# Nanobody substitutions against an archaeal NAC protein

The target is the nascent polypeptide-associated complex (NAC) protein of Sulfolobus acidocaldarius: MPKFNPKQMKDLERMLGLKTEQLNAVKVTIELQDKILVIDNPVVVKMLAQGQEVFSVMGSAREESKQQQKVEIKEEDVKFIMEQTGKSEKEAREALEKSNGDIAKAILALTEGENK

The starting nanobody is: QVQLVESGGGLVQAGGSLRLSCAASGLTFVFTVLAWFRRAPGKEREFVAAILDVIGSTYYADSVKGRFTISRDHAKNTVSLQMNSLRPEDTAVYYCAAIEYTVPTPNNGIKRYDYWGQGTRVTVSA

Computed backbone of the complex, before any changes:
Amino acid sequence: MPKFNPKQMKDLERMLGLKTEQLNAVKVTIELQDKILVIDNPVVVKMLAQGQEVFSVMGSAREESKQQQKVEIKEEDVKFIMEQTGKSEKEAREALEKSNGDIAKAILALTEGENK
Amino acid sequence: QVQLVESGGGLVQAGGSLRLSCAASGLTFVFTVLAWFRRAPGKEREFVAAILDVIGSTYYADSVKGRFTISRDHAKNTVSLQMNSLRPEDTAVYYCAAIEYTVPTPNNGIKRYDYWGQGTRVTVSA
């Protein structure tokens, strides 16, 4: 069999601008229209080819819904906001939900509404 | 394992056309470059055309640009070279080739492997 000179394939690699790099990713998230795919501890390889970046992602994907994780609202926090602001339970609960469980932010939102 | 088998070579008159085919087995679709090289009598092998399997981008040597077209058929597991407006200087043994980059493991980084077919002869008569 004829012996092939490895220089020819290196010249092709250079001509095409091929470069590879392993990325030390801890997670890859792919947001689809209807769901999110999450790959924990993936193997990720980046290739530059002809000025384009190509990413290869390997690992097991799990599905997550696109609904945001609901923040659990504590009833004691709602009551505390009612006591501090004089607002109804509904108003206090809604402000706390909008503030992602942050009591101080919820109180500020309710007291700023008074300045209208 | 990767195997590349060329076919479609033969005798053709100048100005004619010929289609080469390469049956490609054992390739991954992660990072693979498929290419054609040729060796004219008494000369070194030279690059002809390449296709990047993942993204489909093509590249041609200046001497064949506009006359040759490389294409990939994933369903048939082939790469083809359509050669039009052939000239006597296109006379050569044509080789299918591949560059494949491996998936890294904890013990091994990315490695590059080269594969070559055995060639198919093309003769272009004046």

The target site combines a helical region (Met9, Leu12, Glu13, Leu16) with largely nonpolar strands (Val45, Met47, Val54, Met58). All structures and binding outcomes here come from computation, not measurement.

Numbering runs sequentially along each chain, without an antibody scheme. Substituted residues are the binder's, and their contact partners are the target's. Each round modifies the reference, the best design so far.

## Round 1: V33I/V103I

Val33 touches target Leu16, and Val103 touches Met58. What does enlarging both do?

Prediction: Computed binding holds steady. Ile33 adds Leu18 and Met47, and Ile103 keeps Met58, but losses elsewhere may offset the extra packing.

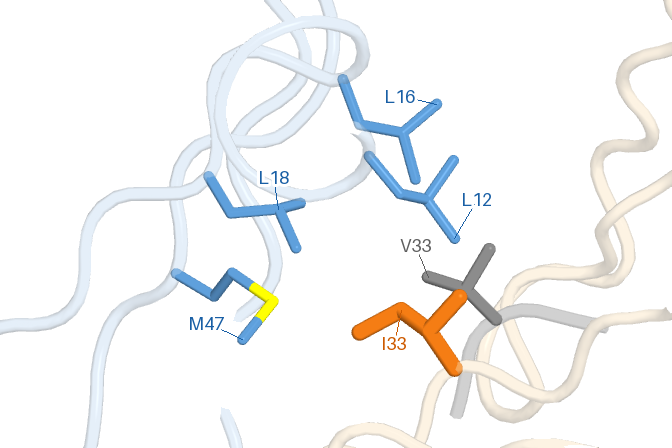
V33I near Leu16, Leu18 and Met47, with the old side chain gray, the new orange and target residues blue. The close-ups each come from a single predicted structure, whose polar contacts are dashed; the text follows the consensus of the predictions, so the two can differ.

## Round 2: V30P/S57I/A97M

Ser57 hydrogen-bonds to target Gln52, while Val30 grazes Ser56 and Ala97 grazes Met9. How do nonpolar replacements fare?

Prediction: The design scores about level with the reference. Pro30 meets Met58, Ile57 meets Gln50 and Met97 reaches Phe4, perhaps compensating for the lost hydrogen bond.

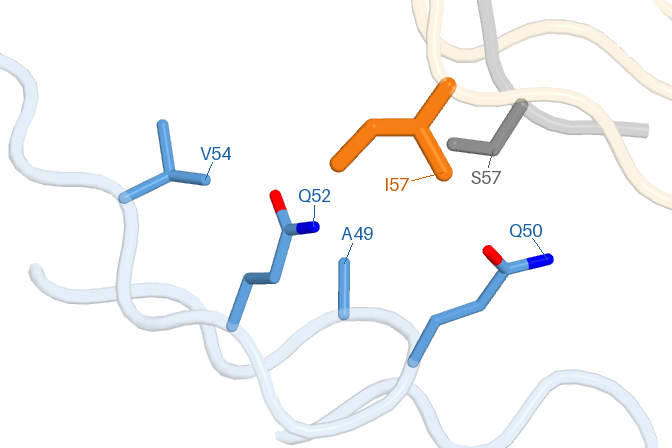
S57I beside target Gln50 and Gln52.

## Round 3: V30I/L52T/I99L/G109S

Val30 grazes target Ser56, Leu52 touches Ala49, Ile99 contacts Met9 and Leu12, and Gly109 has no partner. What follows?

Prediction: Computed binding probably goes down. In a shifted pose, Ile30 gains Val45 and Met58, and Leu99 trades Leu12 for Glu13. The smaller, polar Thr52 loses contact, a possible cost.

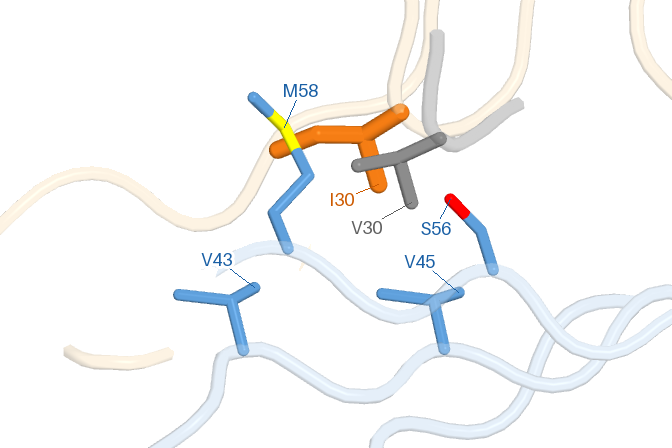
V30I near target Val45, Ser56 and Met58, with the old binder overlaid on the new pose.

## Round 4: S57I/Y101F/V103I

Ser57 and Tyr101 hydrogen-bond to target Gln52 and Glu13 respectively, and Val103 touches Met58. Do the hydroxyls matter?

Prediction: Modelled binding is essentially unchanged. Phe101 retains Leu18, Thr20 and Met47, and the isoleucines lie against Gln52 and Met58, suggesting that packing suffices here.

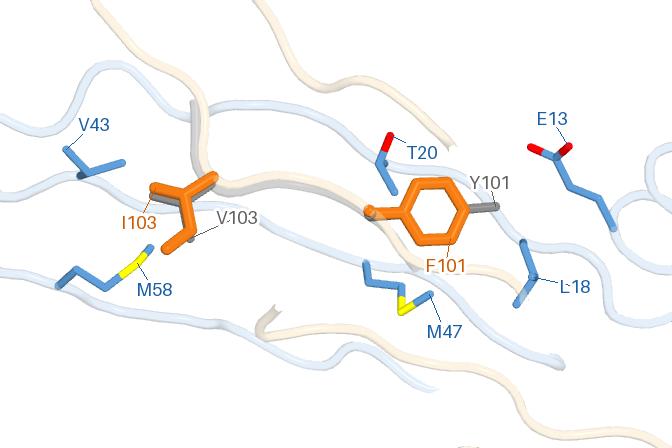
Y101F/V103I with target Glu13, Thr20, Met47 and Met58.

## Round 5: I55D/V103Q

Ile55 rests against target Gln52 and Val54, and Val103 against Met58. What happens when both turn polar?

Prediction: The variant is predicted to bind more weakly. Its pose is too uncertain to assign contacts. Burying polar groups against nonpolar partners may be costly, but neither substitution is tested alone.

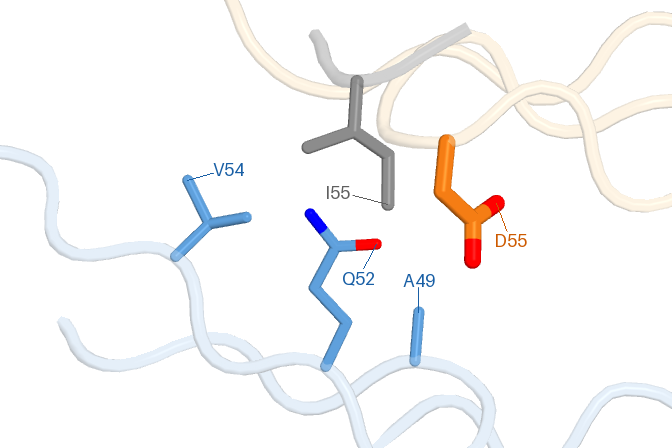
I55D with target Ala49, Gln52 and Val54.

## Round 6: V33Y/A98W/R112I

Val33 touches target Leu16, Ala98 brushes Met9, and Arg112 forms a salt bridge with Glu13. What comes of adding rings and removing charge?

Prediction: Computed binding goes down. The pose moves, Tyr33 adds Leu18, and Trp98 finds no partner. Ile112 touches Met9 and Glu13 but cannot pair with the latter's charge, a plausible penalty.

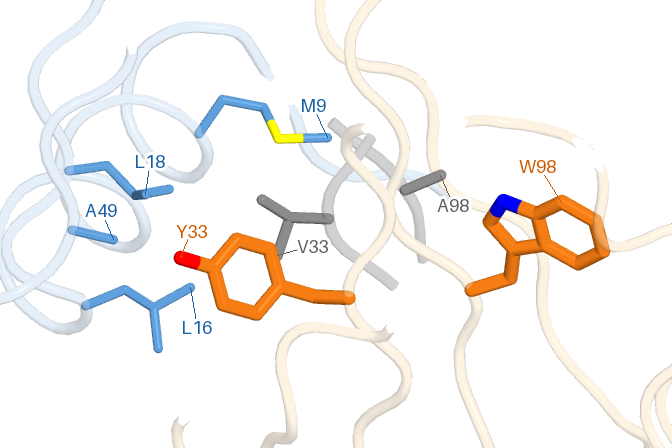
V33Y/A98W near target Met9, Leu16 and Leu18.

## Round 7: A50L/L52W/S57N/Y101L

Ala50 skims target Leu12 and Leu16, Leu52 touches Ala49, Ser57 bonds to Gln52, and Tyr101 spans Glu13, Leu18, Thr20 and Met47. How does redistributing bulk fare?

Prediction: This set probably scores below the reference. Leu50 and Trp52 gain contacts, but the pose changes, Leu101 moves toward the helix, and binder Phe31 loses Val45, Met47 and Val54. That strand packing may matter more.

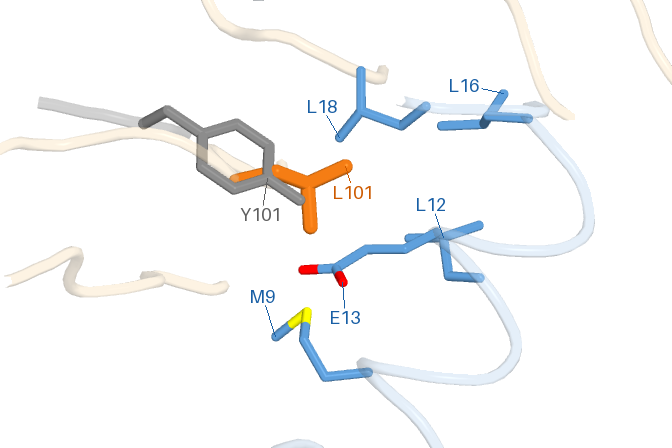
Y101L near target Met9, Leu12 and Glu13, with the old binder overlaid on the new pose.

## Round 8: E100D/P106D/G109P/Y113A

None of these CDR3 residues steadily touches the target. Does replacing them register?

Prediction: Computed binding stays about the same. Only Pro109 brushes Gln22, so these positions seem peripheral.

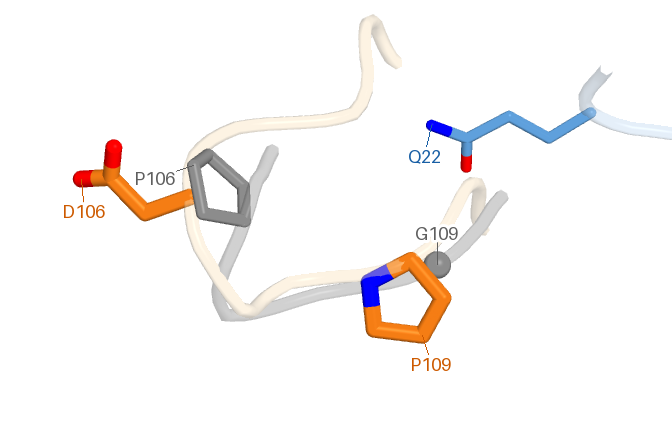
G109P/P106D with target Gln22.

## Round 9: L52T/P104S/P106S

Leu52 touches target Ala49, Pro104 sits on Gln22, Val43 and Val45, and Pro106 has no partner. What do small polar residues do?

Prediction: The variant roughly ties with the reference. Thr52 only skims Ala49 and neither serine holds a contact, so Pro104's packing appears dispensable.

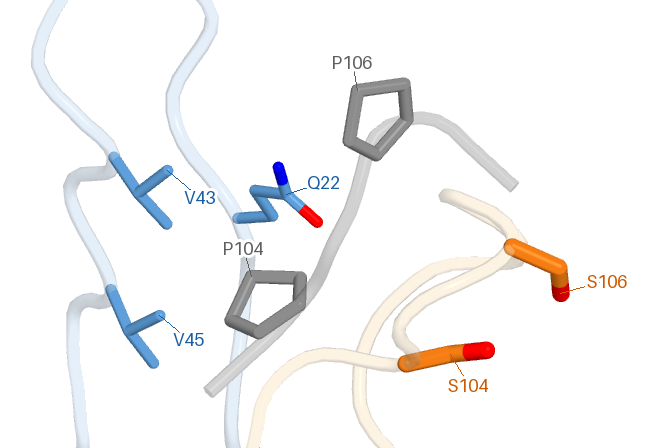
P104S/P106S with target Gln22, Val43 and Val45.

## Round 10: V30P/L52I/D53E/P104S

Val30 grazes target Ser56, Leu52 meets Ala49, Pro104 covers Gln22, Val43 and Val45, and Asp53 is unengaged. Does this combination matter?

Prediction: Modelled binding hardly moves. Ile52 adds Leu16, Leu18 and Gln50 while Ser104 lets go, possibly an even trade.

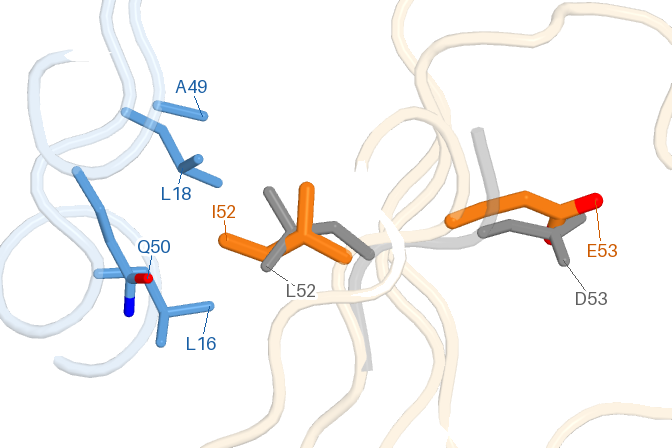
L52I/D53E near target Leu16, Leu18, Ala49 and Gln50.

## Round 11: V30I/I99L/T105A

Val30 skims target Ser56, Ile99 contacts Met9 and Leu12, and Thr105 has no partner. What is the effect?

Prediction: This design scores above the reference and replaces it. Ile30 reaches Met58, Leu99 lies against Met9 and Glu13, and binder Glu44 gains a salt bridge to target Lys7. A closer nonpolar fit may contribute, but round 3 also contains V30I/I99L, so the accompanying substitutions matter.

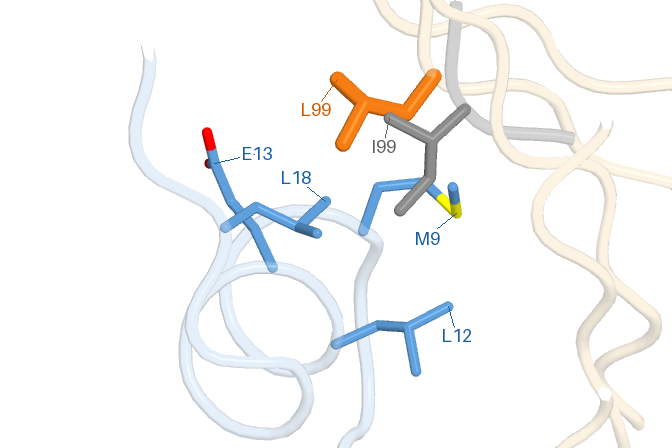
I99L among target Met9, Leu12 and Glu13.

## Round 12: I30P/V33I

Ile30 touches target Met58, while Val33 now only skims Met9, Leu12, Leu16 and Leu18. How does this pair fare?

Prediction: It is predicted to diminish binding. Ile33 engages Met9 and Leu18, but Pro30 loosens from Met58 and binder Phe47 loses a backbone hydrogen bond with target Pro6. Either loss might contribute.

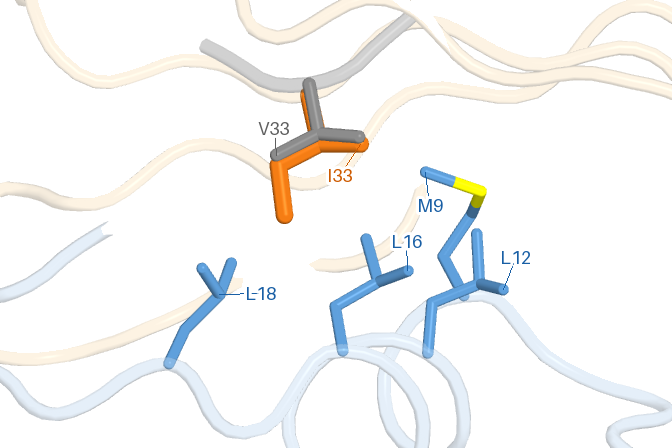
V33I with target Met9 and Leu18.

## Round 13: F31I/Y101L/D114L

Phe31 covers target Val45, Met47 and Val54 through Ser56. Tyr101 contacts Glu13, Thr20 and Met47, and Asp114 touches Met9. What do aliphatic replacements do?

Prediction: Computed binding goes down sharply. In an altered pose, Ile31 keeps only Val45 and Met47, Leu101 keeps only Thr20, and Leu114 adds Gln8. Broad rings likely cover the strands better, though D114L may share the blame.

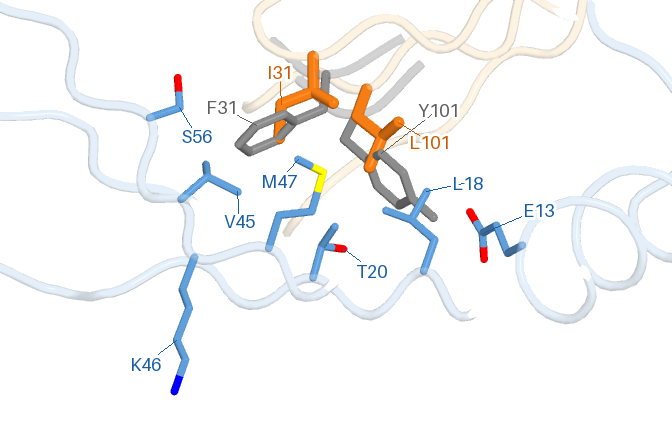
F31I/Y101L against target Thr20, Val45 and Met47.

## Round 14: Y101F/V103I

Tyr101 hydrogen-bonds to target Glu13, and Val103 now touches Val43. Does this conservative pair register?

Prediction: The design scores about even with the reference. Phe101 holds only Thr20 while Ile103 moves onto Gln22 and Val45, perhaps balancing out.

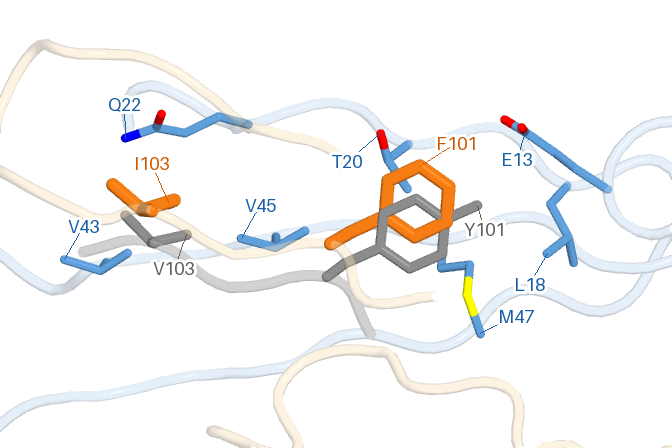
Y101F/V103I near target Thr20, Gln22 and Val45.

## Round 15: V33I/S57I

Val33 lightly brushes the target helix, and Ser57 now lacks a partner. What do two isoleucines bring?

Prediction: The variant is predicted to bind more weakly. Ile33 meets Leu16 and Leu18, and Ile57 meets Gln50. However, the pose shifts and binder Phe37 leaves Lys7, Gln8 and Met9, possibly without enough compensation.

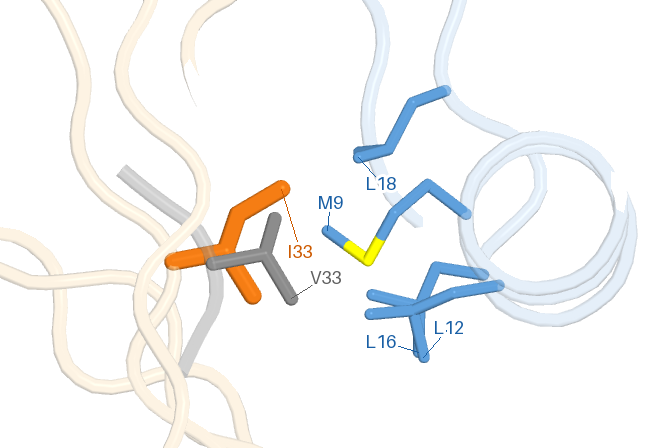
V33I beside target Leu16 and Leu18.

## Round 16: I30P/S57I/A97M/Y101F

Ile30 touches target Met58, Ser57 is unengaged, Ala97 meets Met9, and Tyr101 bonds to Glu13. What happens when all four change?

Prediction: Computed binding goes up, making this the reference. The binder repositions, with Ile57 on Ala49, Gln50 and Gln52, Phe101 on Glu13, Leu18, Thr20 and Met47, and its framework on Met1 and Phe4. Pro30 and Met97 make only glancing contact. Each substitution has appeared without a gain, so the combination seems to matter.

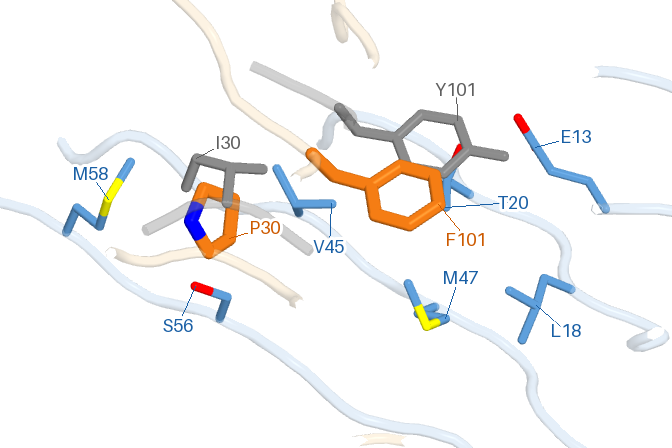
Y101F/I30P with target Glu13, Leu18, Met47 and Met58.

## Round 17: V33I/K111G

Val33 grazes target Leu16 and Leu18, and Lys111 has no partner. What results in this pose?

Prediction: Modelled binding remains similar. Ile33 settles against Leu18 and Gly111 stays unengaged, so the extra carbon seems to add little.

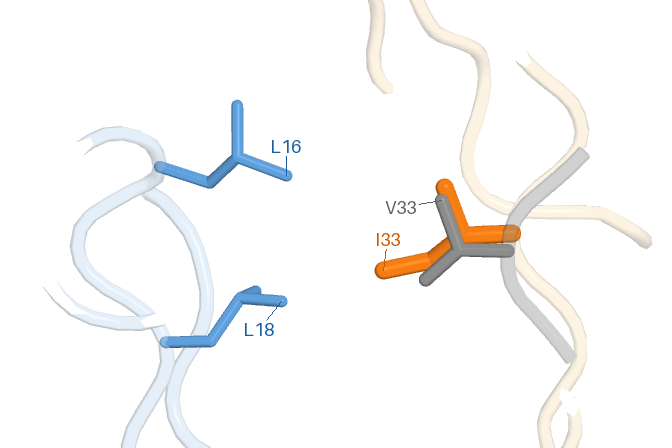
V33I near target Leu16 and Leu18.

## Round 18: F29Y/P30F/M97L/G109I

Phe29 touches target Met58. Pro30 skims Ser56 and Met58, Met97 skims Phe4 and Leu12, and Gly109 brushes Gln22. How does this bulkier set fare?

Prediction: It scores below the reference. Phe30 spreads across the strands and Leu97 meets Met9, but Tyr29 disengages and the framework loses contacts with Met1 and Phe4. The added ring may disturb neighboring packing.

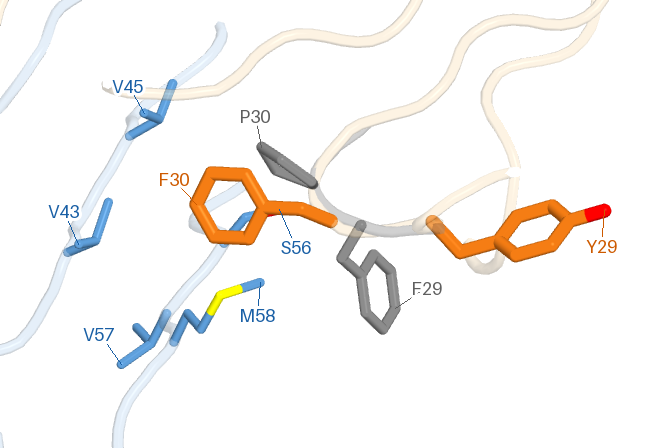
P30F/F29Y with target Val43, Val45, Ser56 and Met58.

## Round 19: E100Q/V103I

Glu100 has no partner, and Val103 touches target Gln22 and Val43. What does removing a charge and adding a carbon do?

Prediction: The pair is predicted to boost binding and is kept. Ile103 contacts Gln22 and Val45, while binder Phe29 gains Val43, Ser56 and Val57. Gln100 remains unengaged and earlier V103I designs show no gain, so contacts explain this only partly.

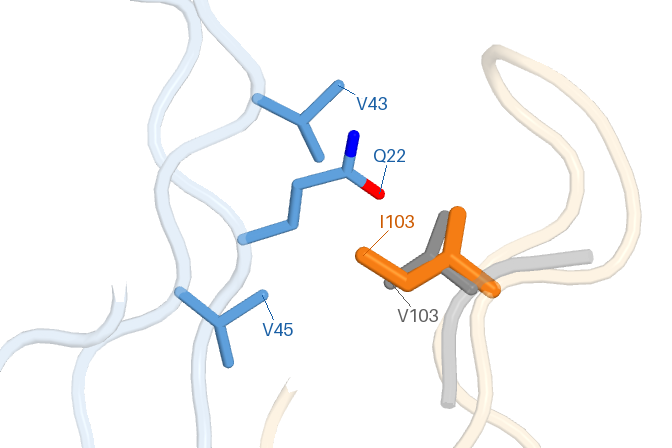
V103I among target Gln22, Val43 and Val45.

## What this target wants

The best design carries V30P/S57I/A97M/I99L/E100Q/Y101F/V103I/T105A and is predicted to bind far more tightly than the start: QVQLVESGGGLVQAGGSLRLSCAASGLTFPFTVLAWFRRAPGKEREFVAAILDVIGITYYADSVKGRFTISRDHAKNTVSLQMNSLRPEDTAVYYCMALQFTIPAPNNGIKRYDYWGQGTRVTVSA

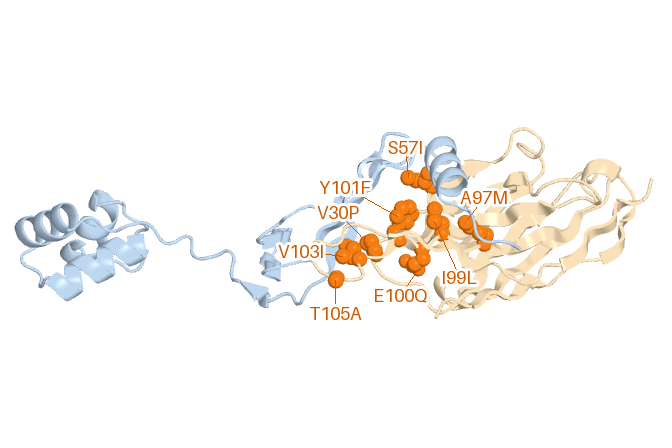
The final complex, with the target pale blue, the binder pale orange and substituted side chains as orange spheres.

The predictions favor broad nonpolar coverage of the target's strands: aromatic rings at binder positions 29, 31 and 101, flanked by isoleucines at 55, 57, 103 and 110. Position 101 appears to need its ring more than a hydroxyl.

On the target's helix and N-terminus, they favor hydrophobic binder residues Phe37, Phe47, Met97, Leu99 and Trp116, with positively charged Arg112 paired to target Glu13.

They argue against aliphatic replacements at 31 and 101, polar residues at 55 and 103, and removing Arg112, although each is tested only alongside other substitutions. No design with a larger residue at 33 improves computed binding, and extra bulk at 30 or 52 is suspect when it displaces packing elsewhere.